# Fitting a minibinder to an Oxalobacteraceae surface antigen

A phenylalanine on a helix of the target, a surface antigen from Oxalobacteraceae, marked the site. The first and third helices of a 66-residue minibinder both reached it, and also lay along neighboring hydrophobic and charged side chains. All structures and binding effects here were computed with a model, not measured.

Target sequence: MYKKSLKIISAAAVLLLAASSVQAANMRFLDATPITYLKKKDHADLHKAAAAVLDDKKDGESANWTNEGLGNSVRINAEISVANTTNDNATTCRSLTVVLHAKGQDQTLTLPLCKKAAGAWAIEKK

Starting binder: GLEEEAFKVLFLLMKSEESPEEKRAAARKMLRDYIEENGLPSPEGYAMVEQIVEKIMEILEKFDNQ

Predicted structure:
Amino acid sequence: MYKKSLKIISAAAVLLLAASSVQAANMRFLDATPITYLKKKDHADLHKAAAAVLDDKKDGESANWTNEGLGNSVRINAEISVANTTNDNATTCRSLTVVLHAKGQDQTLTLPLCKKAAGAWAIEKK
Amino acid sequence: GLEEEAFKVLFLLMKSEESPEEKRAAARKMLRDYIEENGLPSPEGYAMVEQIVEKIMEILEKFDNQ
């Protein structure tokens, strides 16, 4: 009984350490990814470029974007594209895809966006 | 998946001028809504959402203080 209790305690300690490692690993996907290198000017300029693509490009077309000249020492590039355009009751919806590249990594964001006749592009809700 | 949703939430909140507490609540709501609509809501899932929300807020703080 005493030896069995010691083995159980050792297994529990190993499991606690593994749980801690898994918890830290679960948040790694948000560390040092291309989106985290964006500064305020980069983010604002990227949004402007994305809005232009949403307004002006056909499904399957794309535009390139770069933060060159915006003062960020980390060079960031993006390919911005649209797809799956629908029109229903004066509402236009599109899938916006942004592929960010920075520090040798790629990151893809796909955003479902809708625009009502009098409004701006916003995330589709329900 | 949940990781992709976290990136969407982070990107969207980088534009927002709301308070940190309002951003935290929005991130929590978006991610909780996601797991309720697309996964099996569970104590483990909600706990993971809270961890992701805290990480998002940490990143947003750095972004806002650049």

Each design was compared with the reference, the best binder up to that point. Mutations were always in the binder, and three-letter residue names refer to the target unless marked as the binder's.

## 1. Position 7

We begin in helix 1, with phenylalanine 7 to asparagine. The ring had rested against the target's Phe29, Leu30, Thr33, Gln107 and Leu109. The predicted effect was favorable, and this became the reference. The asparagine hydrogen-bonded to the Phe29 backbone and to Gln107, and touched Ile35. A small amide probably satisfied polar groups that the ring could only cover.

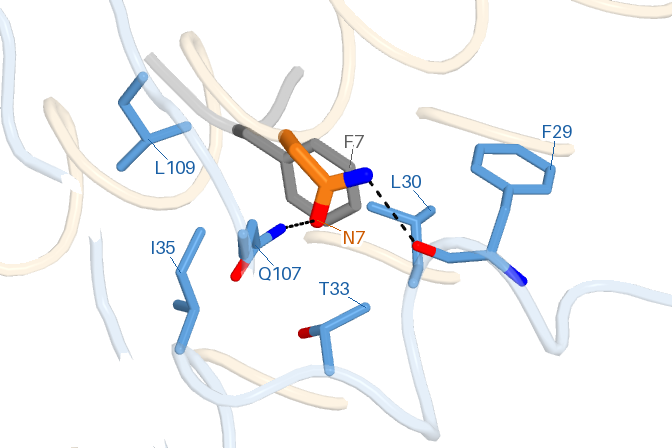
Phenylalanine 7 (gray) to asparagine (orange), with target residues in blue, including Phe29, Ile35 and Gln107. These views use one predicted model apiece and draw its polar contacts as dashes; the text goes by what most predictions agree on, which may be fewer bonds.

## 2. Position 63

In helix 3 came phenylalanine 63 to tryptophan, where the old ring met Leu38, Lys39, Lys40 and His43. Once this mutation was made, the predicted interaction was undermined, so phenylalanine stayed. Tryptophan hydrogen-bonded to the Leu38 backbone but left Lys39, and the binder's Asp64 lost a backbone hydrogen bond to Lys40. The larger ring may have fitted awkwardly.

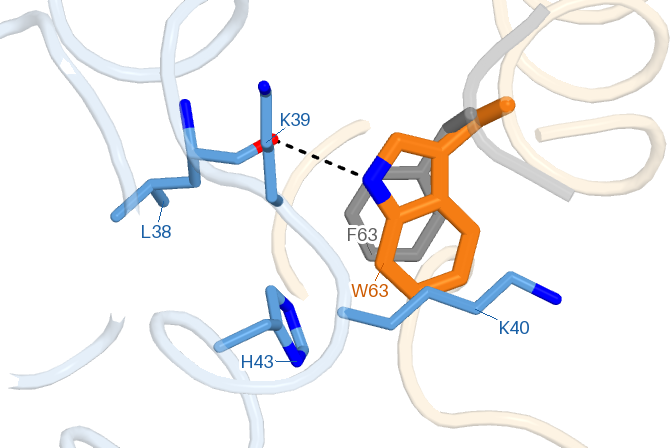
Phenylalanine 63 to tryptophan, beside target Leu38, Lys39, Lys40 and His43.

## 3. Positions 14 and 51

This design paired methionine 14 to alanine with glutamine 51 to leucine. The methionine had lain against Ile35 and His43, while the glutamine grazed Gln23, Ala25 and Met27. With both applied, predicted binding fell sharply, and neither was kept. Leucine touched Gln23, and alanine reached only His43. Lost packing on Ile35 was a plausible cause, though neither mutation was tested alone.

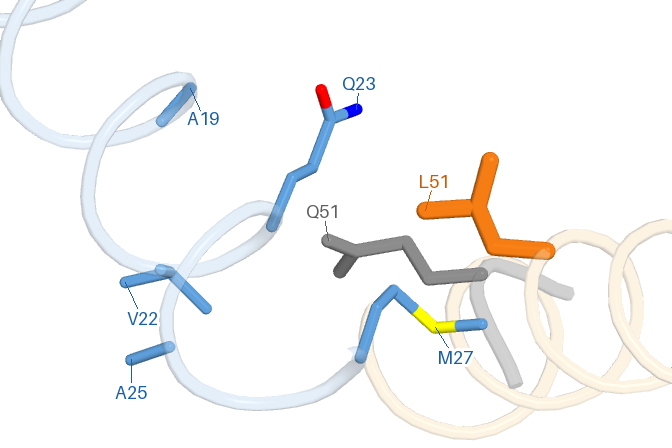
Glutamine 51 to leucine, near target Gln23, Ala25 and Met27.

## 4. Positions 55, 59 and 66

Next came lysine 55 to leucine, isoleucine 59 to valine and glutamine 66 to methionine. The lysine had touched Met27 and Leu30 and formed a salt bridge with Asp31; the isoleucine met Leu30, and the glutamine Lys39. Against the reference, the variant was predicted to bind far more weakly and was dropped. Methionine still met Lys39, but the salt bridge vanished, valine only brushed Leu30, and the binder's Asn7 lost its bond to Phe29. Any of these losses could have contributed.

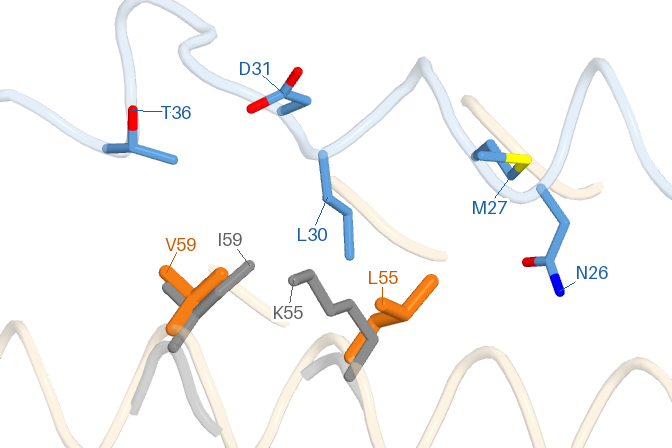
Lysine 55 to leucine and isoleucine 59 to valine, near target Met27, Leu30 and Asp31.

## 5. Positions 3, 12 and 51

Here the mutations were glutamate 3 to isoleucine, leucine 12 to alanine and glutamine 51 to glutamate. The original residues had touched Phe29, Leu111 with Ile123, and, faintly, the region around Met27, respectively. The predicted effect was strongly unfavorable, and the reference stood. The model could not place this binder reliably, so no contacts explained the result.

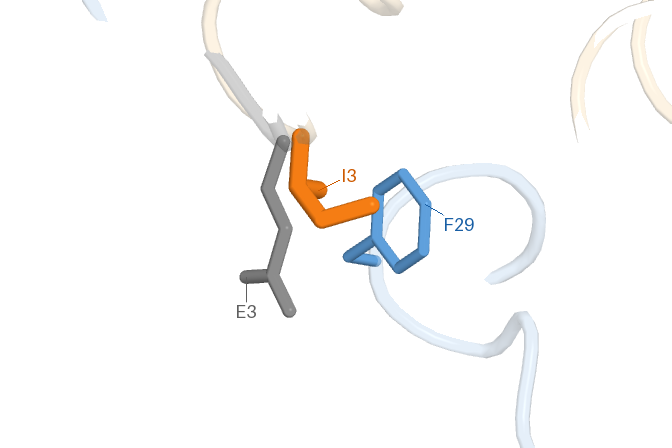
Glutamate 3 to isoleucine near target Phe29, with the variant laid onto the earlier design's pose.

## 6. Positions 3 and 8

This design combined glutamate 3 to lysine, against Phe29, with lysine 8 to valine, against Leu111. Once both were made, the modelled interaction was strengthened, and both were carried forward. Each new side chain kept the same partner. Valine may have suited the hydrophobic strand better, but the contacts did not show which mutation mattered.

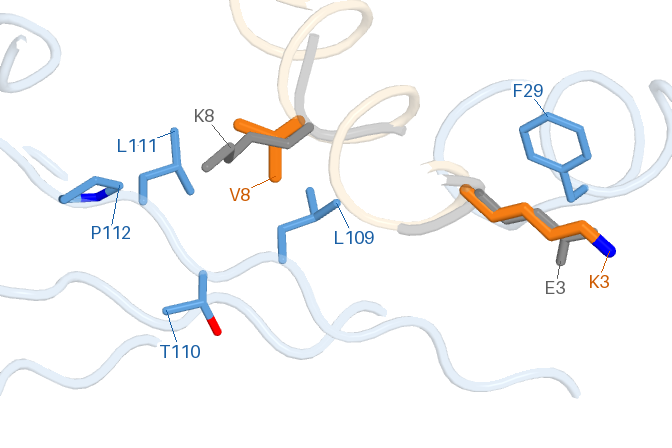
Lysine 8 to valine and glutamate 3 to lysine, with target Phe29, Leu109 and Leu111.

## 7. Position 10

Leucine 10 to glutamate changed a helix 1 residue that leaned on Ile35. With it applied, predicted binding went down steeply, so leucine remained. Glutamate still touched Ile35, but the binder's Asn7 lost both hydrogen bonds. A charge beside this hydrophobic residue probably cost too much to shield from water, and may have disturbed the neighboring bonds.

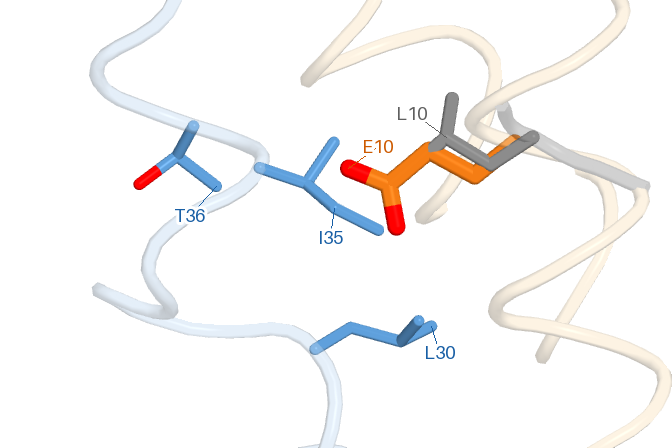
Leucine 10 to glutamate, near target Leu30, Ile35 and Thr36.

## 8. Positions 12 and 55

Then came leucine 12 to lysine and lysine 55 to arginine. The leucine had spanned Leu111 and Ile123, and the lysine had paired with Asp31 beside Met27 and Leu30. Compared with the reference, the variant was expected to bind more weakly and was set aside. Arginine retained the salt bridge, while the new lysine reached only Ile123. Either a charge near the hydrophobic strand or the bulkier arginine might have been responsible.

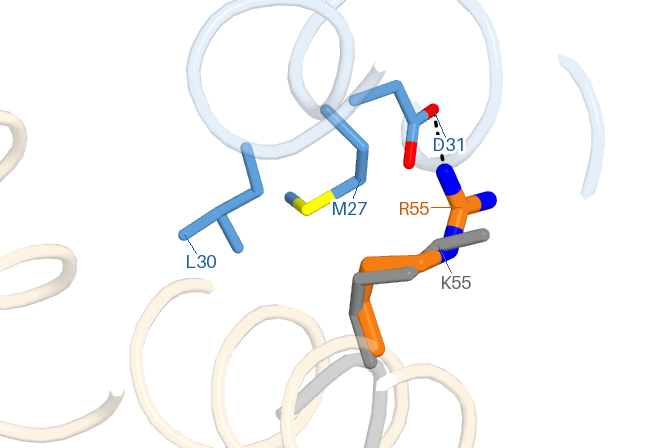
Lysine 55 to arginine, beside target Met27, Leu30 and Asp31.

## 9. Position 5

Glutamate 5 to tryptophan altered a helix 1 position with no consistent target contact. The computed effect was favorable, giving a new reference. The indole settled against Pro112 and Ile123. It probably helped by extending the interface over nonpolar surface that glutamate had left unused.

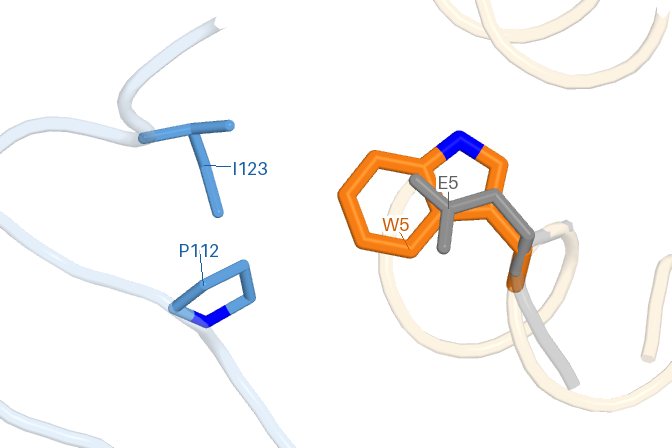
Glutamate 5 to tryptophan, with target Pro112 and Ile123.

## 10. Positions 12 and 64

This design joined leucine 12 to methionine with aspartate 64 to glutamate. The leucine had touched Leu111 and Ile123, and the aspartate had a backbone hydrogen bond with Lys40. After both mutations, the predicted interaction was roughly preserved, and the reference was retained. Methionine kept both partners, and glutamate added a salt bridge to Lys40. Such a bridge may be worth little where water competes for the charges.

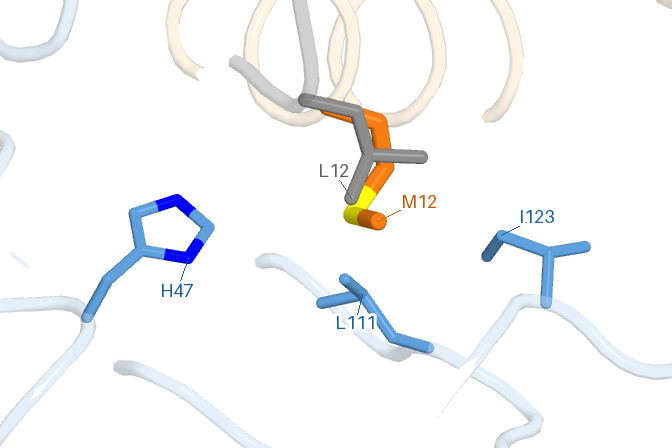
Leucine 12 to methionine, near target His47, Leu111 and Ile123.

## 11. Positions 12, 15 and 37

Next were leucine 12 to histidine, lysine 15 to glycine and, in helix 2, glutamate 37 to aspartate. The leucine had met Leu111 and Ile123, the lysine had met His47, and the glutamate had skimmed Lys126. With these applied, predicted binding went up, and all three entered the reference. Histidine touched Ile123, glycine lay just within reach of His43, and aspartate grazed Lys125 and Lys126. The binder's Met30 also gained contact with Ile123, which may have helped, but no mutation could be credited individually.

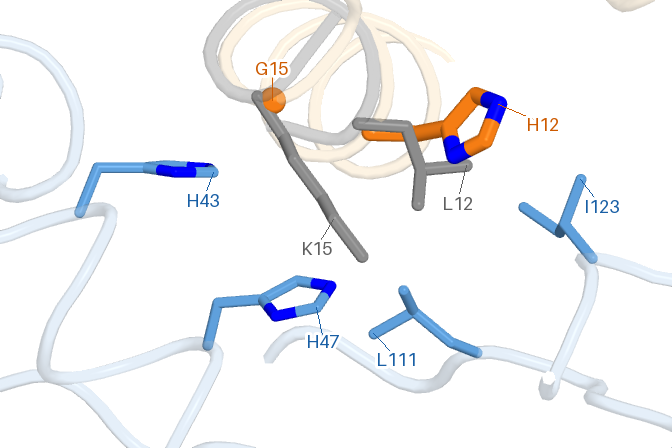
Leucine 12 to histidine and lysine 15 to glycine, with target His43, His47, Leu111 and Ile123.

## 12. Position 10

Leucine 10 to phenylalanine returned to the residue facing Ile35. Variant and reference were predicted to bind about equally, so leucine stayed. The ring kept the Ile35 contact, and the binder's Met14 picked up Leu38. Given the glutamate result, hydrophobic character seemed to matter more here than exact size.

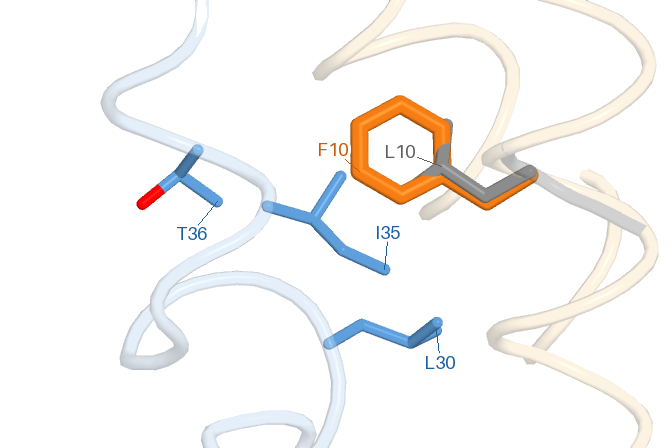
Leucine 10 to phenylalanine, near target Leu30, Ile35 and Thr36.

## 13. Position 11

Phenylalanine 11 to lysine replaced a residue nestled among Leu38, His43, Leu46 and Leu109, with a backbone hydrogen bond to His43. The predicted effect was severely unfavorable, and the mutation was discarded. No dependable bound arrangement emerged. The ring probably anchored helix 1 in a leucine-lined pocket that had little to offer a charged amine.

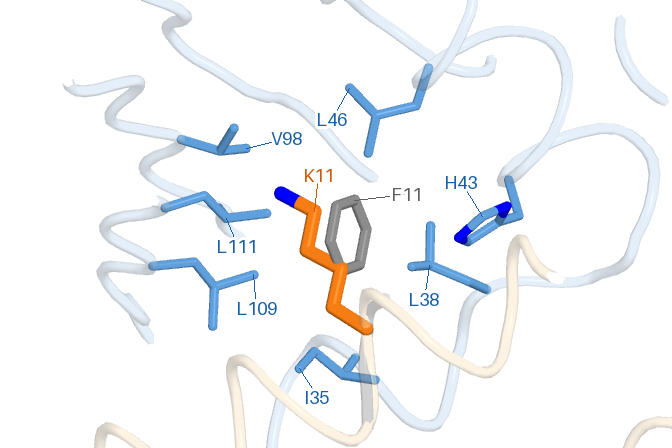
Phenylalanine 11 to lysine, laid onto the earlier design's pose among target Leu38, His43, Leu46 and Leu109.

## 14. Positions 48 and 66

This design combined methionine 48 to isoleucine with glutamine 66 to serine. The methionine had only brushed Met27, and the terminal glutamine had rested on Lys39. Once these were made, the modelled interaction held about steady, and neither was adopted. Isoleucine found no lasting partner, and serine grazed Lys39 and Lys40. Both positions appeared peripheral.

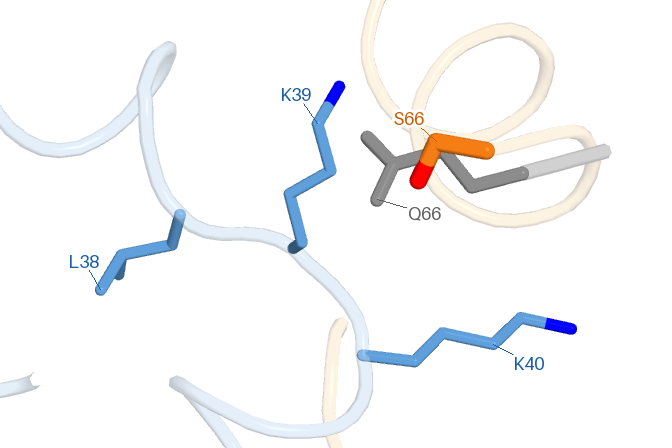
Glutamine 66 to serine, near target Leu38, Lys39 and Lys40.

## 15. Positions 6, 14 and 15

Helix 1 received alanine 6 to leucine, methionine 14 to valine and glycine 15 to aspartate. The alanine had skimmed Phe29 and Leu30, the methionine had packed against Ile35 and His43, and the glycine had just reached His43. With these applied, predicted binding dropped heavily, leaving the reference unchanged. The binder's placement was too uncertain to interpret. Crowding at positions 6 or 15 was possible, as was lost reach at 14.

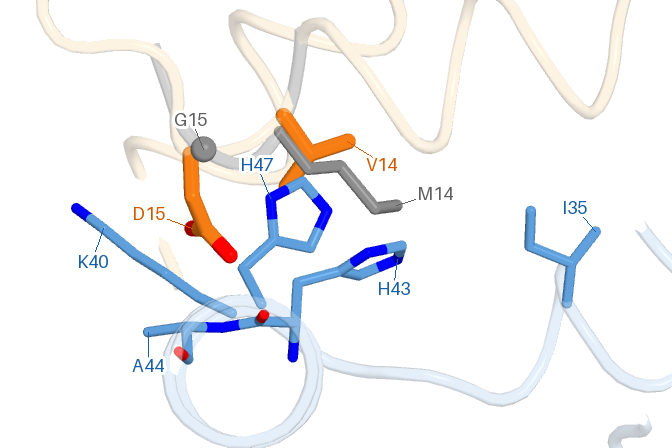
Glycine 15 to aspartate and methionine 14 to valine, with target Ile35, His43 and His47.

## 16. Position 66

Glutamine 66 to histidine changed the residue lying against Lys39. Set against the reference, the variant was expected to bind much the same, and glutamine was kept. Histidine made no persistent contact, which suggested that touching Lys39 from this position contributed little.

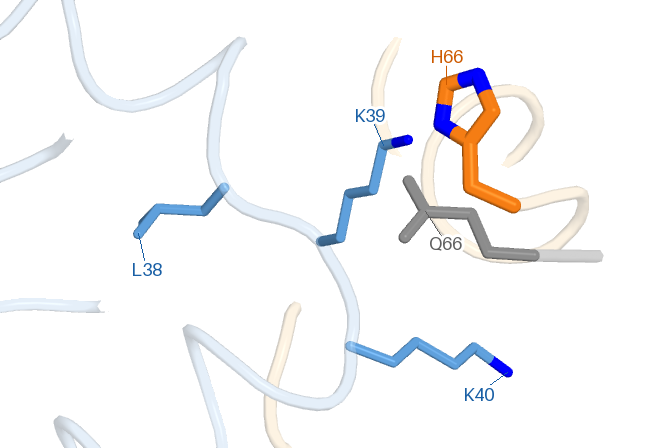
Glutamine 66 to histidine, near target Leu38, Lys39 and Lys40.

## 17. Positions 3 and 10

Here lysine 3 to methionine accompanied leucine 10 to lysine; the old residues had touched Phe29 and Ile35, respectively. The computed effect was highly unfavorable, and both were left behind. Methionine stayed on Phe29, while the new lysine met Leu30 and Ile35 and hydrogen-bonded to the Leu30 backbone. As with glutamate, charge at position 10 was a likely culprit, though methionine may have shared the blame.

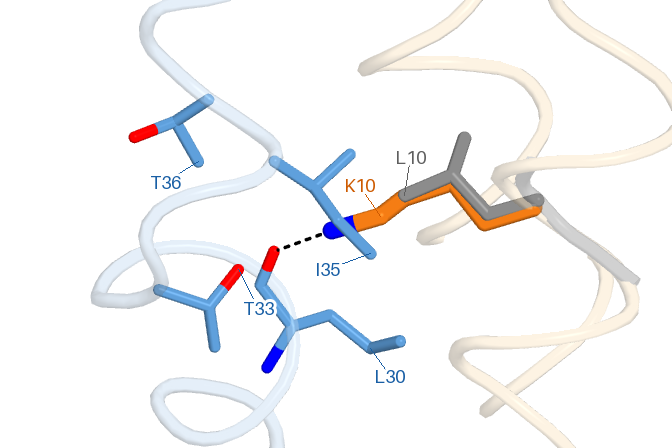
Leucine 10 to lysine, near target Leu30, Thr33 and Ile35.

## 18. Position 3

Lysine 3 to leucine altered a residue resting on Phe29. Once it was made, the predicted interaction was weakened, so lysine remained. Leucine still touched Phe29, and the binder's Ile59 lost contact with Asp31, which did not clearly explain the decline. Lysine's flexible chain may have lain along the ring while keeping its charge in water.

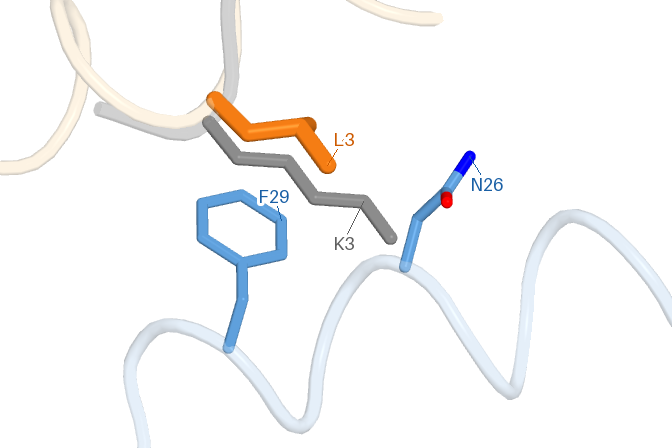
Lysine 3 to leucine, beside target Asn26 and Phe29.

## What this target wants

The best binder was design 11, with a confidently modelled interface and predicted binding far better than at the start. It carried binder residues Lys3, Trp5, Asn7, Val8, His12, Gly15 and Asp37.

Final binder: GLKEWANVVLFHLMGSEESPEEKRAAARKMLRDYIEDNGLPSPEGYAMVEQIVEKIMEILEKFDNQ

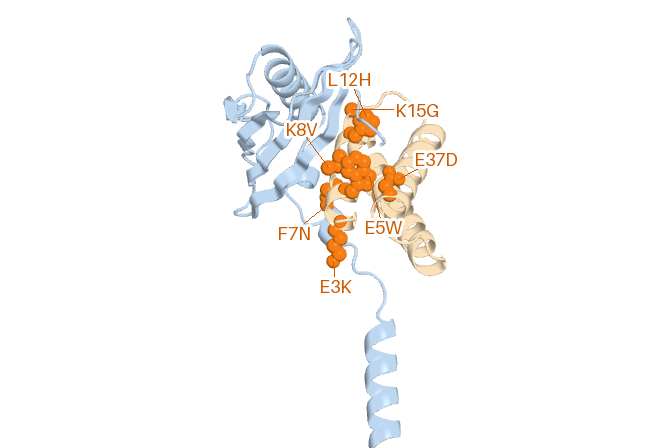
The final complex, with the target pale blue, the binder pale orange and side chains differing from the start as orange spheres.

In helix 1, the predictions favored phenylalanine at 11 for the leucine-lined pocket, and leucine or phenylalanine at 10 against Ile35. They favored asparagine at 7, bonding to Gln107 and the Phe29 backbone, tryptophan at 5 over Pro112, and lysine over leucine at 3. Valine at 8, histidine at 12, glycine at 15 and aspartate at 37 were supported only in combination.

In helix 3, isoleucines 52, 56 and 59 covered the patch around Met27, Phe29 and Leu30, and phenylalanine was preferred to tryptophan at 63. Lysine 55, paired with Asp31, looked worth keeping, as did methionine 14 in helix 1, though neither was mutated alone. Positions 48, 64 and 66 appeared tolerant. Above all, the predictions argued against charged side chains at 10 and 11, and against assuming that an extra hydrogen bond or salt bridge makes a better binder.